Nanobody variants against human RIN2

The target was human Ras and Rab interactor 2 (RIN2), represented by what may be a single domain. The site lay along its beta strands and adjoining loops, bordered by helical residues. The binder was a 124-residue nanobody (VHH). All structures and binding effects here were computed, and none was measured.

Target sequence: FQNYLRVAFQEVNSGCTGKTLLVRPYITTEDVCQICAEKFKVGDPEEYSLFLFVDETWQQLAEDTYPQKIKAELHSRPQPHIFHFVYKRIKN

Starting binder: QLQLQESGPGLVKPSETLSLTCTVSGGSISSHTYHWGWIRQPPGKGLEWIGNIYYTGSTLYNPSLKDRVTISVDTSKNQFSLKLSSVTAADTAVYYCARHKGSNYGRIPEFDYRGQGTLVTVSS

Predicted structure:
């Protein structure tokens, strides 16, 4: 699904909800964050970012990266990887 | 032109903490595009990724080292650092700081710039 991106929204005191976004293939992480801020109605979008959860680890995605390319790369590997894109607060 | 320069003591005693700093020049560490990382190469062995940091302070560590590693960033000094605690002779290696393009979703991150490296010897 090159035109779809599943993103989970994680809050500290809420459960996790998800939305499937219709996106262009070359959407940047920065653009996904803008869409997520609107879709999930966050009031302080500068405190949030898009993270990749894979192999039980978290990584904040750099804004000039391409989630669709990351998804394609993970799907192309010989062994399946369970991964999630998660819009959540930056903690540090 | 971007340059990365490692600095720190070349000799560390067992059980102490290895501490290195990477100074970035010719570019900003506050890049929204890159992560900043540490890799090492023990004598006669391949490269081992230690971890990386985004300018926001967000870190990702090699699971085999994570209990002993702290990576920090100081955007005001355009620097990032490595602390590796409780060192043994197995931690003797050439240590490199590096710039990682994209995101780490594999075991060995891809990098496009690397410092010259600094040898750290752990010896009693």
């Amino acid at each position: 699904f090159q035109n779809y991106l599943r993103v989970a929204f994680q809050e500290v005191n809420s459960g996790c909800t998800g939305k499937t976004l219709l996106v262009r293939p070359y959407i940047t992480t920065e653009d996904v964050c803008q869409i997520c801020a609107e879709k999930f109605k966050v009031g302080d979008p500068e405190e949030y970012s898009l993270f990749l959860f894979v192999d039980e680890t978290w990584q904040q995605l750099a804004e000039d990266t391409y989630p669709q390319k990351i998804k394609a790369e993970l799907h192309s590997r010989p062994q399946p990887h369970i991964f999630h894109f998660v819009y959540k607060r930056i903690k540090n | 032109q971007l340059q990365l320069q490692e600095s720190g003591p070349g000799l560390v005693k067992p059980s102490e903490t290895l501490s290195l700093t990477c100074t970035v020049s010719g570019g900003s560490i506050s890049s929204h595009t890159y992560h900043w990382g540490w890799i090492r190469q023990p004598p006669g062995k391949g490269l081992e990724w230690i971890g990386n940091i985004y300018y926001t302070g967000s870190t990702l560590y090699n699971p085999s080292l994570k209990d002993r590693v702290t990576i920090s960033v100081d955007t005001s000094k355009n620097q990032f650092s490595l602390k590796l605690s409780s060192v043994t002779a197995a931690d003797t290696a050439v240590y490199y700081c590096a710039r990682h393009k994209g995101s780490n979703y594999g075991r060995i991150p891809e990098f496009d710039y690397r410092g010259q490296g600094t040898l750290v010897t752990v010896s009693s």

Numbering ran sequentially along each chain, not by an antibody scheme. At the start, the binder's CDR1 lay against target Gln60 and Ala62 to Asp64, CDR2 centred on target Gln60, and CDR3 reached target Leu52, Gln59, Leu74 and Arg77. Each design was built on, and compared with, the best so far, called the incumbent.

Design 1 was Ser58Asp/Asn104Gln/Tyr105His. Binder Ser58 had rested against target Gln60, Asn104 had hydrogen-bonded to target Gln59, and Tyr105 had covered target Leu52, Leu74 and Arg77. With these swaps, the modelled binder appeared to bind far less tightly. No reliable pose emerged. Shrinking the ring beside the leucines may have hurt, but the swaps were not separated.

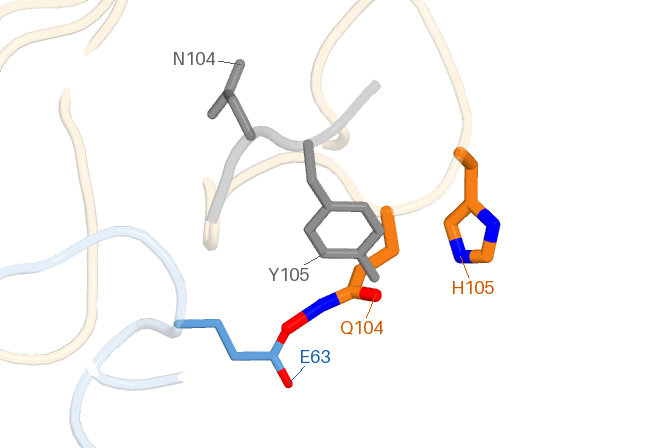
Tyr105His and Asn104Gln with target Glu63, the old binder overlaid on the new pose, with old side chains gray, new ones orange and target residues blue. In every panel, a dashed line is a polar contact in that particular model; a bond that most other predictions lack is treated as absent in the text.

Design 2 was Ser58Gln/Leu60Tyr/Ser103Leu. Binder Ser58 and Leu60 had contacted target Gln60 and Gln59 respectively, while Ser103 had grazed target Gln59, Leu61 and Ile70. Carrying these swaps, the binder formed a predicted interaction far weaker than the incumbent's. Its placement was too uncertain to read contacts from. All three side chains grew, so crowding was one possibility.

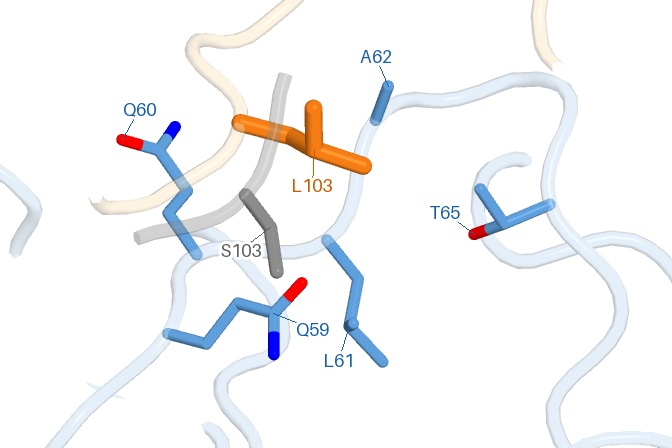
Ser103Leu with target Gln59, Gln60, Leu61, Ala62 and Thr65, the old binder overlaid on the new pose.

Design 3 was Thr33Lys/Tyr105Glu. Binder Thr33 had hydrogen-bonded to target Asp64, and Tyr105 had lain over target Leu52, Leu74 and Arg77. In the computational screen, the pair was predicted to weaken binding greatly. The pose was unreliable. A carboxylate would probably suit the leucines poorly, and lysine might not fit where threonine had.

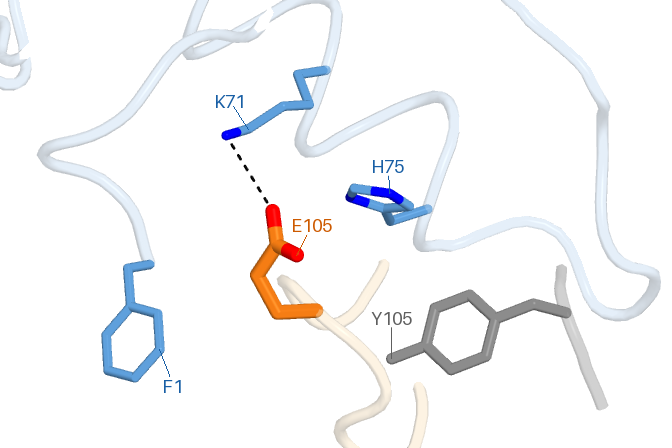
Tyr105Glu with target Phe1, Lys71 and His75, the old binder overlaid on the new pose.

Design 4 was His32Arg/Ser58Asn/Asn104Val. Binder His32 had held target Glu63 through backbone and side-chain hydrogen bonds, Ser58 had touched target Gln60, and Asn104 had bonded to target Gln59. The bottom line was slightly improved predicted binding, and this became the incumbent. Arg32 kept the backbone bond and formed a salt bridge with target Glu63, Asn58 added contact with target Phe51, and binder Tyr105 gained a hydrogen bond to target Asp55. Val104 only brushed target Gln59. The gains may have narrowly outweighed the lost bonds, though no single swap could be credited.

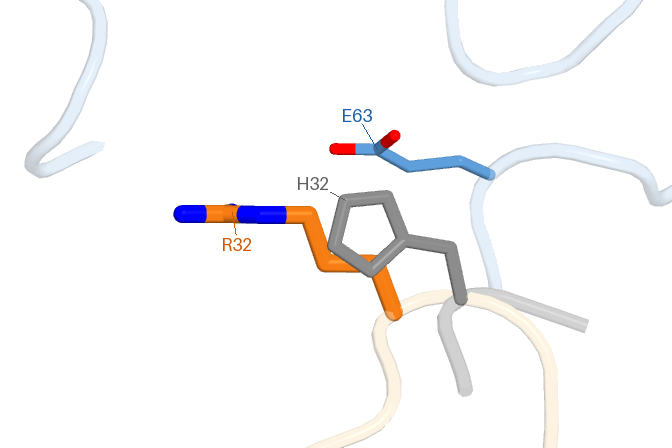
His32Arg with target Glu63.

Design 5 was Arg32His/Gly102Asn/Val104Asn. Binder Arg32 had paired with target Glu63, while Gly102 and Val104 had skimmed target Thr65 and Gln59 respectively. With these swaps, the modelled binder appeared to bind much less tightly. No trustworthy pose resulted. Two swaps restored residues of the start, which had trailed only slightly, so suspicion fell on Gly102Asn, perhaps because CDR3 needed glycine's flexibility.

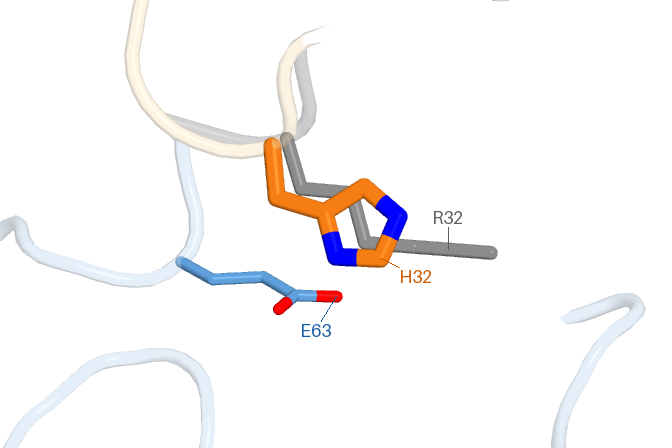
Arg32His with target Glu63.

Design 6 was Arg32His/Tyr54Trp/Val104Asn. Alongside the same reversions facing target Glu63 and Gln59, it replaced binder Tyr54, which had sat against target Gln60 and Ala62. Carrying these swaps, the binder formed a much weaker computed interaction than the incumbent. Contacts could not be assigned with confidence. Tryptophan may have been too bulky here, although it was never tried alone.

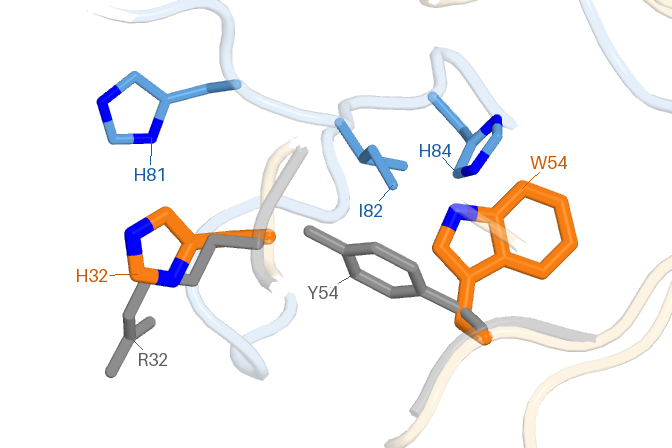
Tyr54Trp and Arg32His with target His81, Ile82 and His84, the old binder overlaid on the new pose.

Design 7 was Arg32His/Val104Asn/Gly106Ala. It joined those reversions to a swap at binder Gly106, whose backbone had hydrogen-bonded to target Arg77. In the screen, the combination was predicted to weaken binding sharply. The binder could not be placed reliably. An added methyl group might have disturbed the loop's shape, but a cost from the reversions could not be excluded.

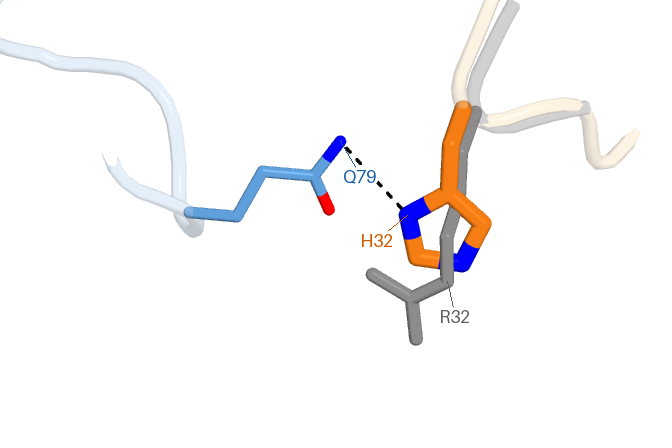
Arg32His with target Gln79, the old binder overlaid on the new pose.

Design 8 was Thr59Phe. Binder Thr59 had made only glancing contact with target Trp58. The bottom line was poorer predicted binding. The new ring likewise hardly reached that tryptophan, while binder Tyr105 traded its hydrogen bond to target Asp55 for bonds to target Thr57 and the Val54 backbone. These contacts did not clearly explain the loss.

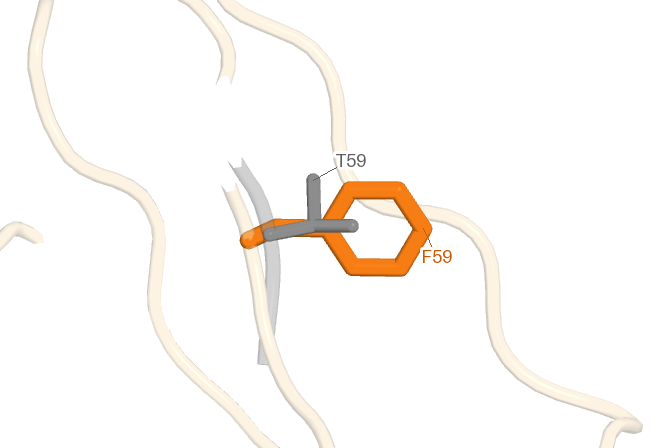
Thr59Phe, with no target residue near enough to draw.

Design 9 was Ser103Ile. In the incumbent, binder Ser103 had rested on target Ile70. With this swap, the modelled binder appeared to bind more tightly, and it became the incumbent. Ile103 contacted target Leu52, Gln59, Ile70 and Leu74, probably filling a largely hydrophobic hollow between strand and helix. The similar leucine in design 2 had come with two other swaps, so that loss did not rule out a hydrophobic residue here.

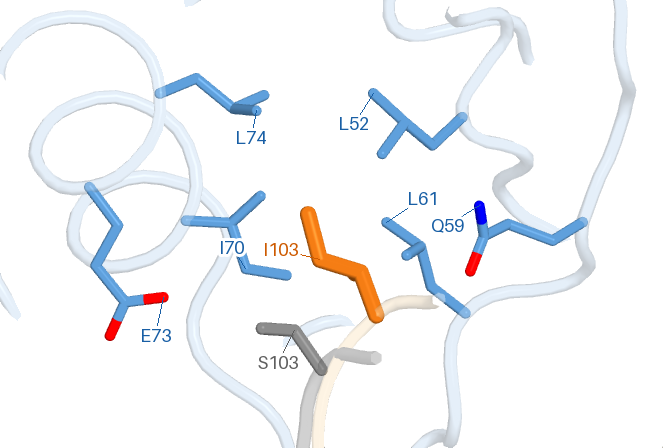
Ser103Ile with target Leu52, Gln59, Leu61, Ile70, Glu73 and Leu74.

Design 10 was Asn58Tyr. Binder Asn58 had lain against target Gln60 and hydrogen-bonded to its backbone. Carrying tyrosine, the binder formed a predicted interaction that roughly matched the incumbent's, and the swap was not kept. Tyr58 contacted target Phe51, Trp58, Gln59 and Gln60 and bonded to target Asn92. However, the backbone bond disappeared, binder Ile103 lost target Gln59, and binder Tyr105 lost target His81. Gains and losses plausibly cancelled.

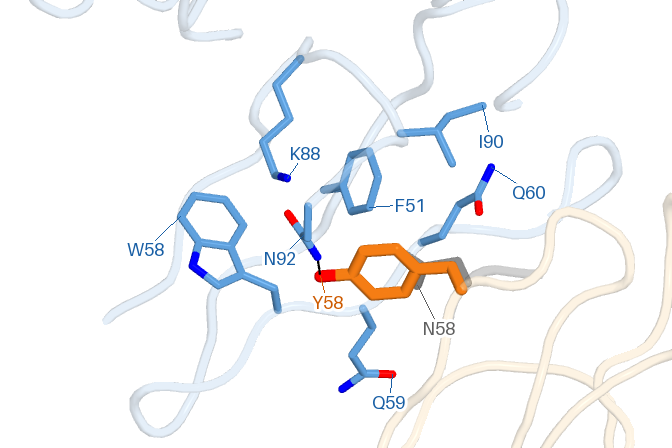
Asn58Tyr with target Phe51, Trp58, Gln59, Gln60, Lys88, Ile90 and Asn92.

Design 11 was Tyr105Ser. Binder Tyr105 had spanned target Val54, Asp55, Leu74, Arg77 and His81, hydrogen-bonding to the histidine. In the screen, this swap was predicted to weaken binding. Serine made only a hydrogen bond to target Thr57. Elsewhere, binder Arg32 gained a salt bridge with target Asp64, but binder Ile103 left target Ile70 and binder Val104 lost a backbone bond to target Gln59. A small hydroxyl side chain apparently could not replace the ring's broad coverage.

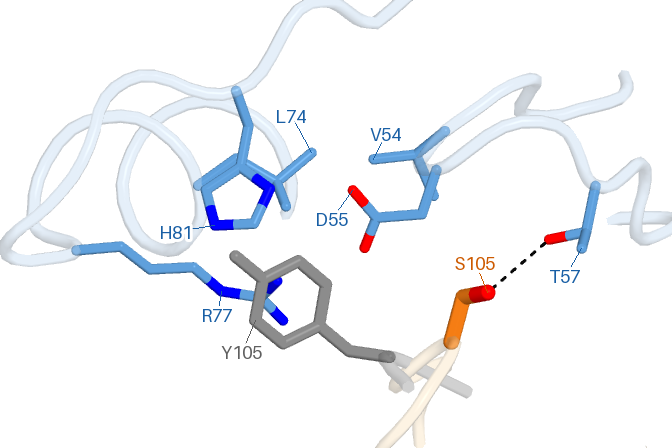
Tyr105Ser with target Val54, Asp55, Thr57, Leu74, Arg77 and His81.

Design 12 was His35Phe. Binder His35 had hydrogen-bonded to the backbone of target Gln60 and touched target Ala62. The bottom line was improved predicted binding, making this the incumbent. Phe35 kept the alanine contact and gave up the bond, so contacts alone did not explain the gain. A nonpolar ring may simply have been less costly to bury.

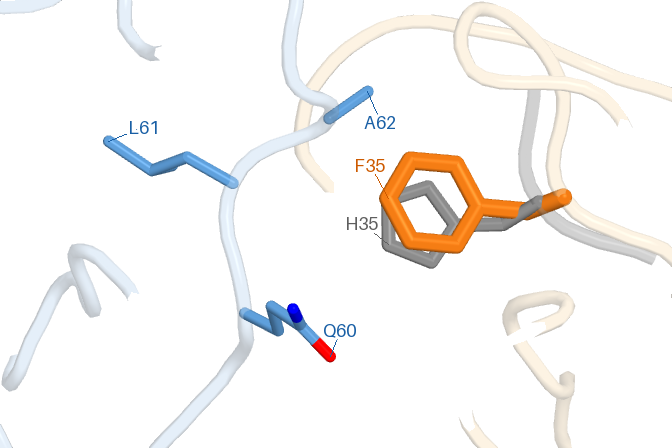
His35Phe with target Gln60, Leu61 and Ala62.

Design 13 was Thr56Lys. Binder Thr56 had hydrogen-bonded to target Gln60 and leaned on target Ile90. With lysine, the modelled binder appeared to bind far less tightly. Lys56 formed a salt bridge with target Glu63, but the pose shifted. Binder Arg32, Thr33 and Tyr54 lost packing against target Glu63, Asp64 and Gln60 respectively, although binder Arg32 and Phe35 found other contacts. The new charge pair seemingly could not repay the loss of threonine's close fit.

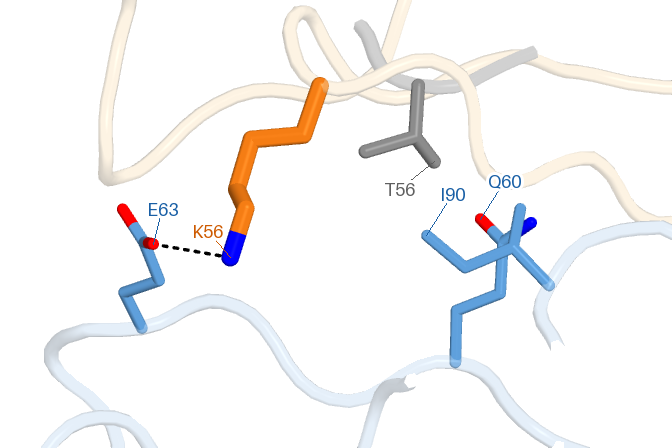
Thr56Lys with target Gln60, Glu63 and Ile90.

Design 14 was Thr33Lys/Asn58Tyr. Binder Thr33 had bonded to target Asp64, and Asn58 had contacted target Phe51 and Gln60. Carrying both swaps, the binder formed a far weaker computed interaction than the incumbent. No dependable pose emerged. Because Asn58Tyr alone had been about neutral in an earlier background, Thr33Lys, also present in design 3, was the likelier cause. Lysine may have been too long despite its complementary charge.

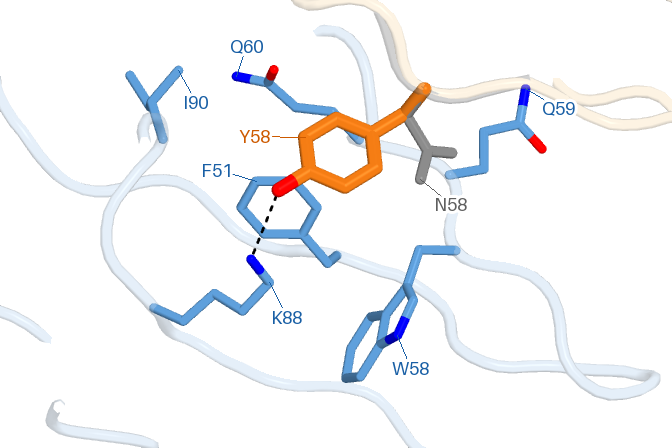
Asn58Tyr with target Phe51, Trp58, Gln59, Gln60, Lys88 and Ile90, the old binder overlaid on the new pose.

The best overall was design 12, carrying His32Arg/His35Phe/Ser58Asn/Ser103Ile/Asn104Val. Its predicted binding was far better than the start's, and its interface was modelled confidently.

Final binder: QLQLQESGPGLVKPSETLSLTCTVSGGSISSRTYFWGWIRQPPGKGLEWIGNIYYTGNTLYNPSLKDRVTISVDTSKNQFSLKLSSVTAADTAVYYCARHKGIVYGRIPEFDYRGQGTLVTVSS

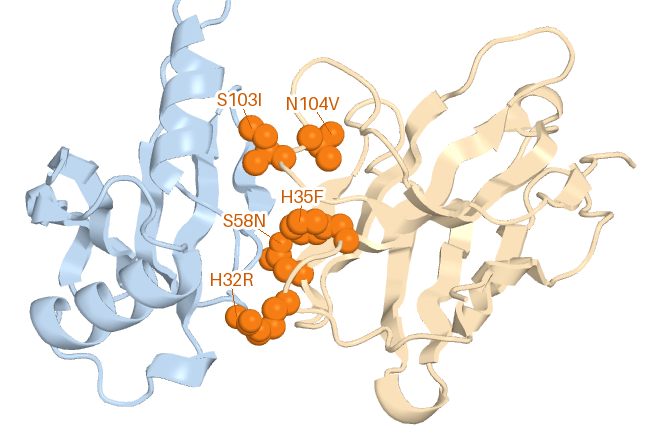
The whole final complex, target pale blue and binder pale orange, with side chains that differ from the start as orange spheres.

The predictions favored a binder that covered the target's hydrophobic patch around Leu52, Ile70 and Leu74 with CDR3, using a branched nonpolar side chain at 103 and tyrosine at 105, the latter also reaching target Asp55, Arg77 and His81. They preferred phenylalanine to histidine at binder position 35, over target Ala62, and short threonine to lysine at 56, beside target Gln60. Single swaps supported each of these choices.

On less direct evidence, they favored binder Arg32 beside target Glu63 (its salt bridge went to target Glu30 in the final model), Thr33 against target Asp64, Tyr54 over target Gln60 and Ala62, and glycines at binder positions 102 and 106. Binder position 58 accepted asparagine or tyrosine. The predictions argued against lysine at binder 33 or 56 despite the nearby acidic loop, a small side chain at 105, and phenylalanine at 59, where it had little to touch.